The target, an ArsR family transcriptional regulator from Archaea: MTGKRTRIINDPSDLVPLLQAFGSDVHKRVFDELSREWRTEKELIGLLGDEASVHRSVALLRKSGLIETKWRVPEPGASPEKEYHSTYSRVQASFGATMEDLSELISLTFMSEEELRAVTEKLQMMVNGGNSSLSNLSRELGLSHPGRGQEGGRPGGERPAH

The starting design, a minibinder of 77 residues: SSKLILAIVIKILMMLIDKHETDPDVDLKDLIKQTDILIQVVEMERKENGPSSLYNQLLERLKQFKTILIQKDKKNQ

Co-folded model of the target and the binder:
């Protein structure tokens, strides 16, 4: 099997794109079809049925580097179309992480847009105030543990450590 | 930790890209602002922890996306 390409994961933060892709049935099904052969979006829609979901999945997979693209040579008189294929046939992961860090990464991966907007606002505050609060962001993300509830302990933004 | 901060940057970047690709009415100036915030966070992390290929690759990706957004914003003018 020539041309094996391996995605190397030496940092747990690189798990986020993989978790998002393979943690969704639709994204995984699109990826599986693209690991079998080069396909256009039209071909994927024909196989899987849902145009909006296919488009979103292709966009996500492409931006995460899990699929690559090239122009398909069109038939005479036809418009050119992009076709896609999985970038890697293998993954190799080697890193250490606590189980708590892994749990937090999974929770982060599946945060809603609303939750991520709140995180972005906290990042903006840290940038505006310097770097004094970066180390505590994971504690703020304790909200990412499903089922803990929100004890109303999210009333304020963080304050700089100094 | 620093690793969690970079995971957050990656996740937010993926969301911003998704909004850009799927919402024709998205506020491009807002996306540019958020991308800039992510760039600054990664630069602060690199300054604190020293350079690495991960920081450099992530910064390259963020700056490329910012360029795409700026060019699209200009065309909409």
């Amino acid at each position: 099997m020539t041309g094996k390409r391996t995605r190397i994961i030496n940092d747990p933060s690189d798990l986020v794109p993989l978790l998002q892709a393979f943690g969704s049935d639709v994204h995984k099904r699109v990826f599986d079809e693209l690991s079998r052969e080069w396909r256009t979006e039209k071909e994927l829609i024909g196989l899987l049925g849902d145009e909006a979901s296919v488009h979103r999945s292709v966009a996500l997979l492409r931006k995460s580097g899990l699929i690559e693209t090239k122009w398909r040579v069109p038939e005479p008189g036809a418009s050119p179309e992009k076709e896609y294929h999985s970038t890697y046939s293998r993954v190799q992961a080697s890193f250490g992480a606590t189980m708590e860090d892994l749990s937090e990464l999974i929770s982060l991966t599946f945060m809603s847009e609303e939750e991520l907007r709140a995180v972005t606002e906290k990042l903006q505050m840290m940038v505006n105030g310097g770097n004094s609060s970066l180390s505590n962001l994971s504690r703020e993300l304790g909200l990412s543990h499903p089922g803990r509830g929100q004890e109303g302990g999210r009333p304020g933004g963080e304050r700089p450590a100094h | 930790s620093s690793k969690l901060i970079l995971a957050i940057v990656i996740k937010i970047l993926m969301m911003l890209i998704d909004k850009h690709e799927t919402d024709p009415d998205v506020d491009l100036k807002d996306l540019i602002k958020q991308t800039d915030i992510l760039i600054q966070v990664v630069e602060m992390e690199r300054k604190e922890n020293g350079p690495s290929s991960l920081y450099n690759q992530l910064l390259e990706r963020l700056k490329q996306f910012k360029t795409i957004l700026i060019q699209k914003d200009k065309k909409n003018q």

The site joined two stretches of the target chain. One ran from D11 to Q20 and was flanked by a basic helix bearing R56, R62 and K63. The other offered hydrophobic side chains, including L108, L116, L123, V127 and L134, with the charged E113 and R117 nearby. Binder helix 1 lay across both stretches, helix 2 followed the target helix from R117 to V127, and helix 3 reached target D11.

All structures and binding changes described here are computational predictions rather than experimental observations. Each trial was made on, and compared with, the best design up to that point, called the working design.

## Trial 1: M14L+E48K

M14L+E48K gave a predicted gain in binding. On binder helix 1, M14 had rested against target P17, Q20 and L60, whereas the shorter, branched leucine kept P17 and met S64. On helix 2, E48 had lacked a steady partner, and the lysine only brushed target N131. Leucine may have fitted with less loss of side-chain freedom, but its effect could not be separated from the charge reversal. Both substitutions entered the working design.

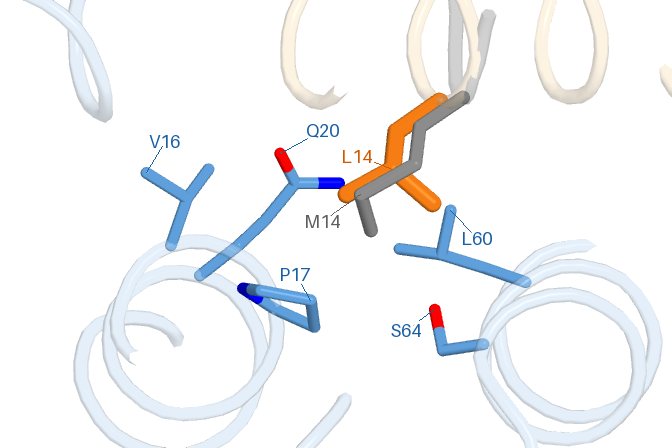
M14L near target V16, P17, Q20, L60 and S64, with the old side chain gray, the new one orange and target residues blue. In every panel, a dashed line is a polar contact in that particular model; the text goes by what most predictions agree on, which may be fewer bonds.

## Trial 2: K3R+E21Q

K3R+E21Q was predicted to bind far worse and was dropped. Binder K3 had touched target P12, and binder E21 had lain against target A59, at opposite ends of helix 1. The variant could not be placed reliably on the target. Removing a negative charge near the target's basic helix may have contributed, but the old contacts did not explain so large a loss.

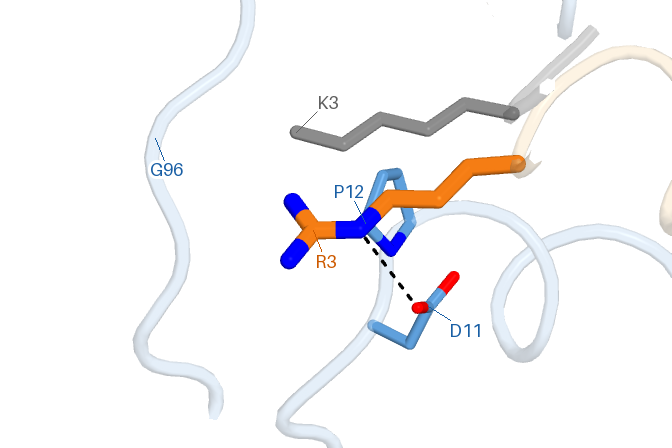
K3R beside target D11, P12 and G96.

## Trial 3: E21D

E21D left predicted binding essentially unchanged. The shorter acid exchanged the contact with target A59 for a salt bridge to target K63, while binder T22 lost its contact with target R56. These changes plausibly offset one another, so a new salt bridge need not mean a net gain. The working design kept E21.

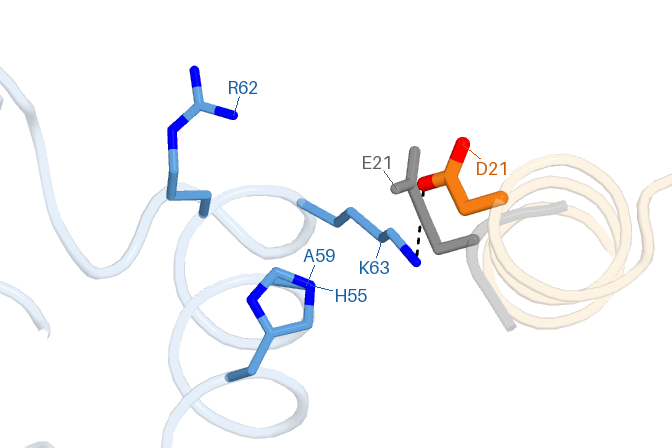
E21D with target H55, A59, R62 and K63.

## Trial 4: Q34M+R61F

Q34M+R61F brought a large predicted loss and was not retained. Binder Q34 had lain against target T120 and hydrogen-bonded to it, and binder R61 had donated a hydrogen bond to the backbone of target K63. Neither methionine nor phenylalanine has a side-chain donor, so those polar groups may have gone unsatisfied, although no dependable model of the complex emerged to show this.

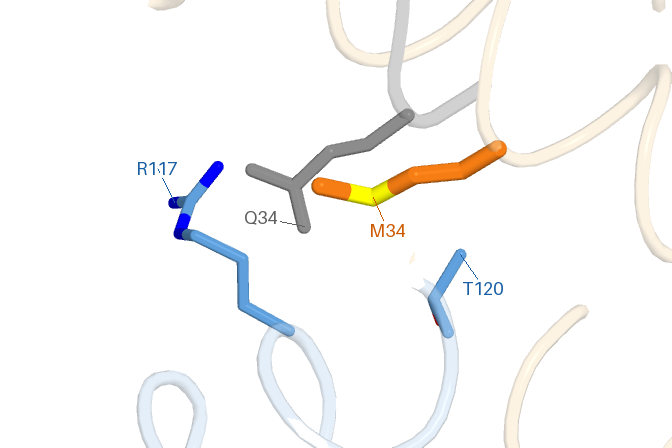
Q34M next to target R117 and T120.

## Trial 5: I12Y+D18S

With I12Y+D18S, predicted binding was sharply reduced, and the working design stood. Binder I12 had made a hydrophobic contact with target V119, and binder D18 a salt bridge with target R56. The variant's position was too uncertain to assign new contacts. A bulky tyrosine could have crowded the interface, while serine could not supply the charge that had paired with the arginine.

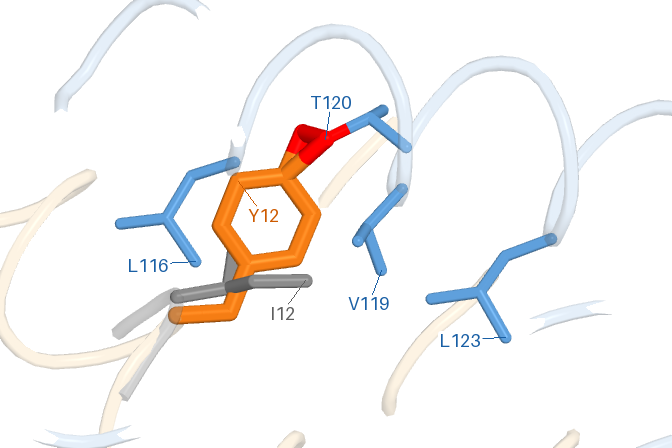
I12Y among target L116, V119, T120 and L123.

## Trial 6: I8R+L14K

I8R+L14K was predicted to destabilize the complex greatly and was discarded. Binder I8 had nestled against target L108 and L137, and binder L14 against target P17 and S64. No clear binding arrangement was found for the variant. Both substitutions put charge into largely nonpolar surroundings, and the cost of stripping water from a charged group was a likely cause.

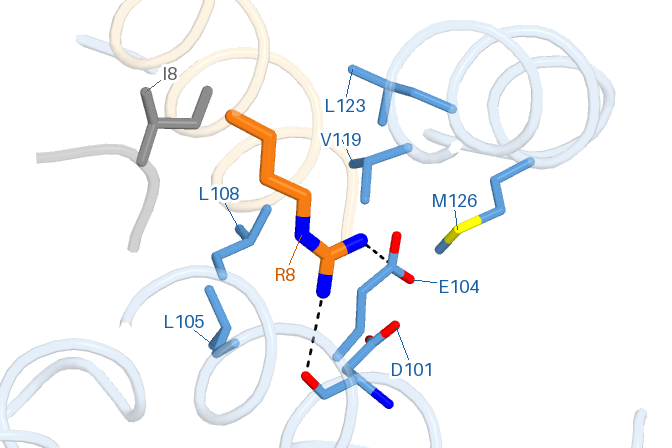
I8R with target E104, L105, L108, V119 and L123.

## Trial 7: Q34Y+L38A

Q34Y+L38A was expected to reduce affinity substantially, and neither substitution was kept. On binder helix 2, Q34 had hydrogen-bonded to target T120, while L38 had only grazed target L123. The new contacts could not be established. The rigid tyrosine may have fitted poorly, or alanine may have left a gap in the binder's own packing.

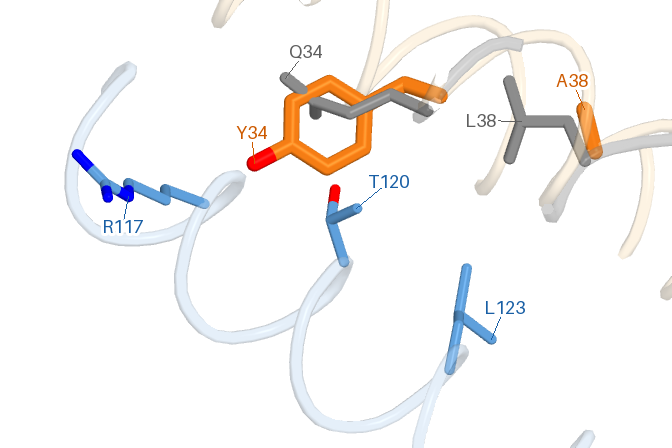
Q34Y+L38A, laid onto the earlier design's pose, with target R117, T120 and L123.

## Trial 8: D18S

D18S alone produced a predicted loss, so the working design kept D18. The aspartate had leaned on target R56 and paired with its charge, whereas serine found no lasting partner. Binder E21 and T22 also lost their contacts with target A59 and R56, respectively, suggesting that the salt bridge held this end of helix 1 in place. The loss was milder than in trial 5, which implied that I12Y had added harm there.

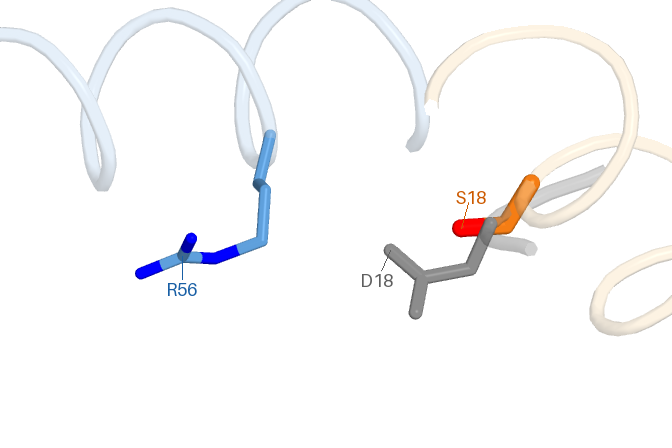
D18S opposite target R56.

## Trial 9: L14A+I37V

For L14A+I37V, the predicted loss was large, and the pair was set aside. Binder L14 had contacted target P17 and S64, and binder I37 had contacted target L123 and Q124. The variant had no well-defined placement. Both replacements were nonpolar but smaller, suggesting that at least one of these positions needed enough bulk to reach the target.

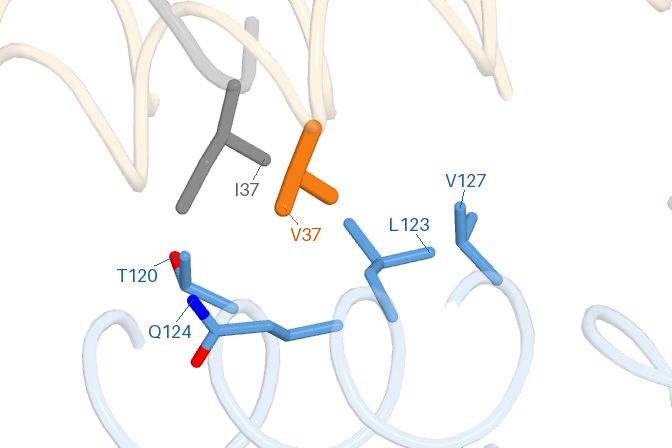
I37V near target T120, L123, Q124 and V127.

## Trial 10: L54K+T67E

L54K+T67E was predicted to bind far better. On binder helix 3, L54 had simply rested against target D11. Lysine preserved that contact and added a hydrogen bond to target S13 and a salt bridge to target D14, its long chain and charged tip suiting this acidic, polar patch. Binder position 67 had no steady target contact before or after. K54 was thus the likelier source of the gain, though it was not tested alone. Both substitutions were carried forward.

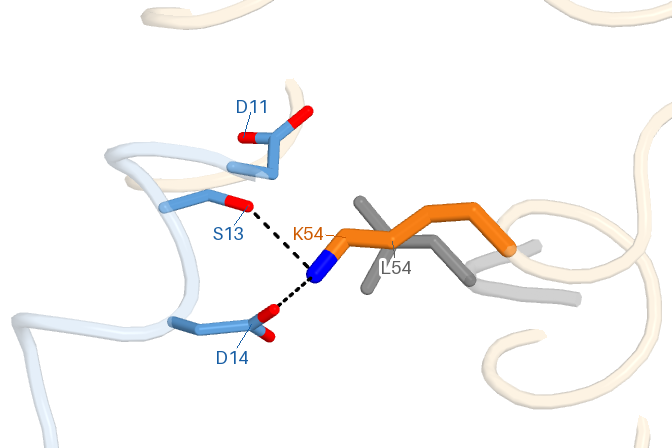
L54K beside target D11, S13 and D14.

## Trial 11: V41S

After V41S, predicted binding was about the same. Binder V41 had sat against target L123, while serine only skimmed L123 and V127. Elsewhere, binder I12 gained a contact with target T120, binder L14 lost target P17, and binder K54 lost its hydrogen bond to target S13. The interface apparently absorbed a small polar residue here by readjusting. V41 stayed in the working design.

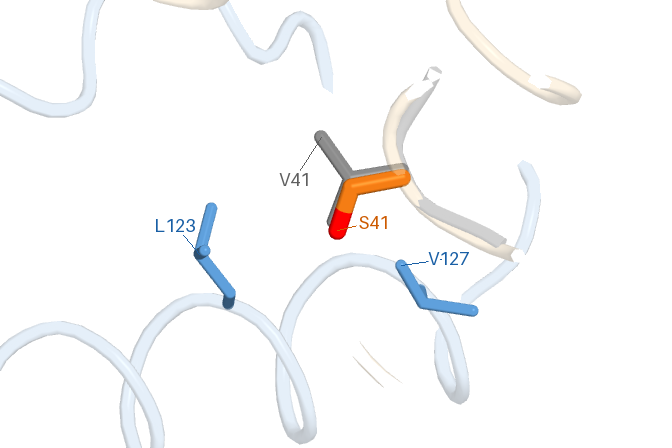
V41S with target L123 and V127.

## Trial 12: K3P

K3P made no appreciable difference to predicted binding and was not adopted. Binder K3 now had only glancing contacts with target D11, P12, S13 and G96. Proline settled against target P12, and binder A7 picked up target L105. Proline often disrupts helices, but it was probably tolerated here because residues in a helix's first turn need no backbone NH for helical hydrogen bonds.

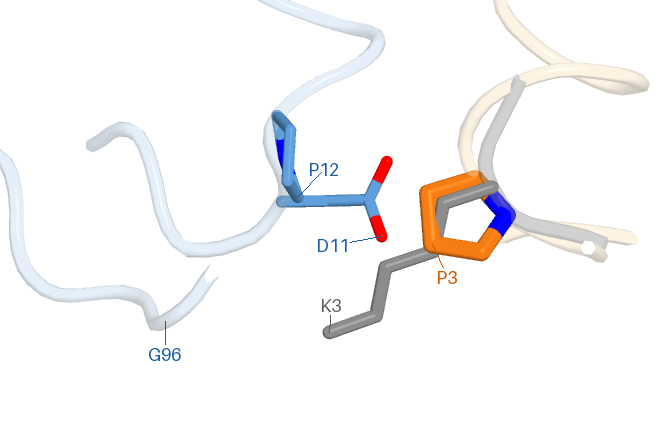
K3P near target D11, P12 and G96.

## Trial 13: L4W+Q34H

L4W+Q34H greatly reduced predicted binding and was rejected. Binder L4 had touched target E104, whereas tryptophan spread over target D101, E104 and L105 and hydrogen-bonded to E104. Binder H34 still met target T120, and binder K3 gained a salt bridge to target D101. However, binder D30 lost its salt bridge to target R117, and binder K54 lost its bonds to target S13 and D14. Accommodating the larger rings may have shifted the binder, buying local contacts at the expense of more useful ones.

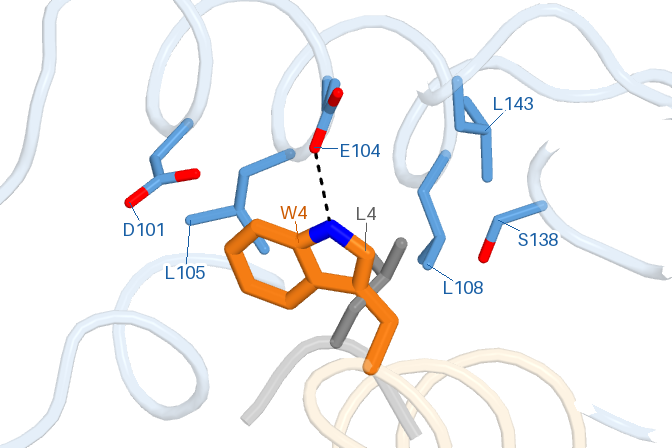
L4W among target D101, E104, L105, L108 and S138.

## Trial 14: A7M

A7M was predicted to destabilize the complex severely, and A7 was retained. The alanine had fitted against target S13. Methionine also reached target V16 and L105, but binder K54 no longer rested on target D11. These contacts did not fully account for the size of the loss. One inference was that helix 1 approached the target too closely here to take a long side chain without strain.

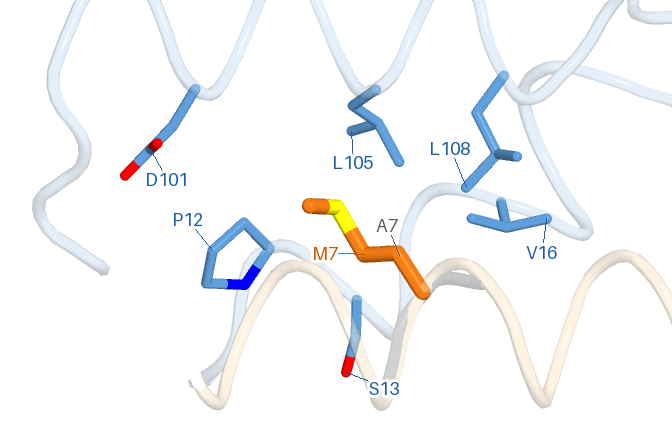
A7M with target P12, S13, V16, L105 and L108.

## Trial 15: M44E+K54I

M44E+K54I led to a large predicted loss and went no further. Binder M44 had covered the nonpolar target V127, but glutamate held no steady contact. Binder K54 had engaged target D11, S13 and D14, whereas isoleucine scarcely reached D14. Each substitution mismatched its surroundings, one placing charge by a hydrophobic surface and the other removing it from an acidic patch, so either could have been responsible.

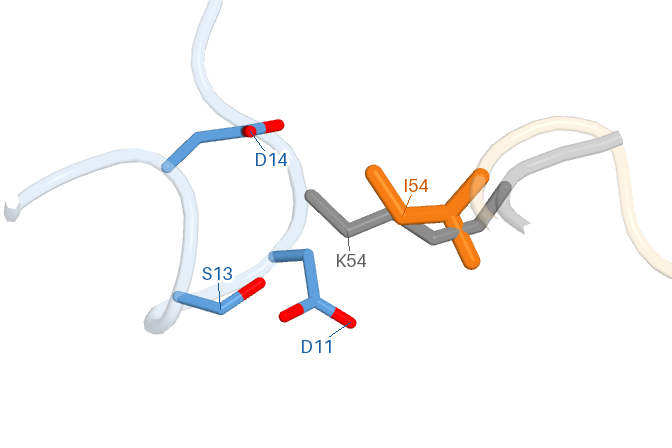
K54I beside target D11, S13 and D14.

## Trial 16: A7N+K33L

A7N+K33L was predicted to bind much worse, leaving the working design as it was. Binder A7 had contacted target S13, and binder K33 had been only marginally in touch with target Q124. No trustworthy arrangement of the complex resulted. As with A7M, a larger residue at position 7 may not have fitted, although a contribution from K33L could not be excluded.

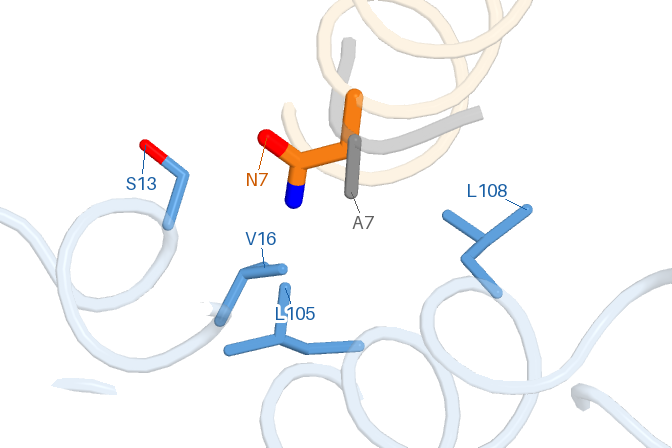
A7N near target S13, V16, L105 and L108.

## Trial 17: I17E

I17E was expected to enhance affinity and joined the working design. Both the old isoleucine and the new glutamate on binder helix 1 lay against target K63. No salt bridge appeared, so the contacts alone did not explain the gain. A negative charge probably complemented the target's basic helix better than a hydrocarbon did, since electrostatic attraction acts beyond direct pairing.

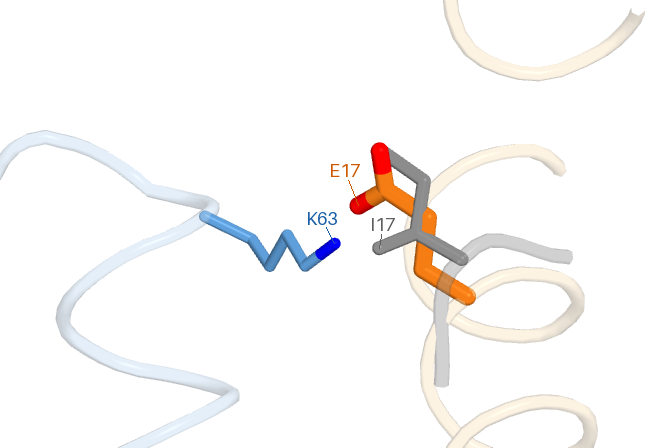
I17E alongside target K63.

## Trial 18: E21S

With E21S, predicted binding was effectively unchanged, and the substitution was not kept. Binder E21 had hydrogen-bonded to target H55 and rested on target A59. Serine touched both only lightly, while binder D18 gained closer contact with target R56. Together with E21D, this suggested that position 21 did not specifically need glutamate.

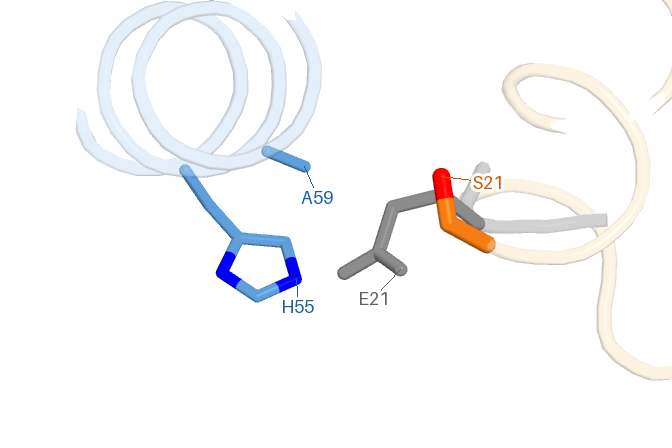
E21S next to target H55 and A59.

## The final design and the target's preferences

The best design overall came from trial 17. It carried M14L+I17E+E48K+L54K+T67E and was predicted to bind far better than the starting design, with a confidently modelled interface.

Its sequence: SSKLILAIVIKILLMLEDKHETDPDVDLKDLIKQTDILIQVVEMERKKNGPSSKYNQLLERLKQFKEILIQKDKKNQ

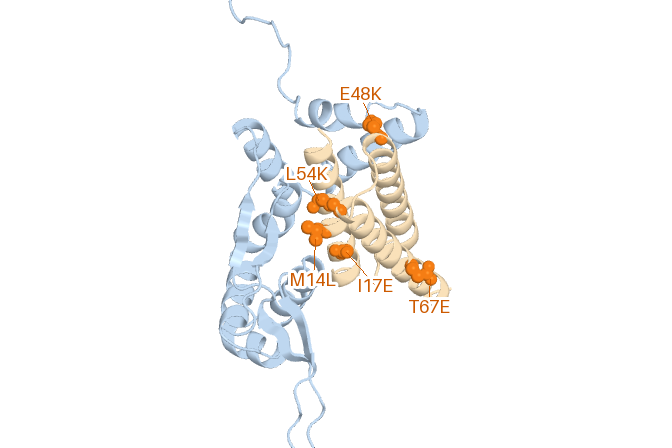
The whole final complex, with the target pale blue, the binder pale orange and side chains that differ from the start shown as orange spheres.

The predictions favored a closely fitted nonpolar face on binder helix 1, with a small A7 against target S13, I8 against target L108, and I10 and L14 against target P17. Binder K11, never varied, reached target V16, L108 and L116 and hydrogen-bonded to target Q20 and the T109 backbone. On helix 2, binder I37 and M44 covered the target surface around L123 and V127, and binder Q34 met target T120. Replacing Q34, I37 or M44 always accompanied a large predicted loss, though always alongside another substitution.

Around this center, the predictions favored complementary charge: lysine at binder position 54 for target D11 and D14, and acids at binder positions 17 and 18 for target K63 and R56. Binder positions 3, 21 and 41 tolerated the single substitutions tried. The predictions argued most directly against enlarging A7 or removing the charge of D18 and, on the evidence of paired substitutions, against charging or shrinking the main hydrophobic contacts or placing large aromatics at binder positions 4 and 12. Matching the size and charge of each patch was favored over simply adding contacts.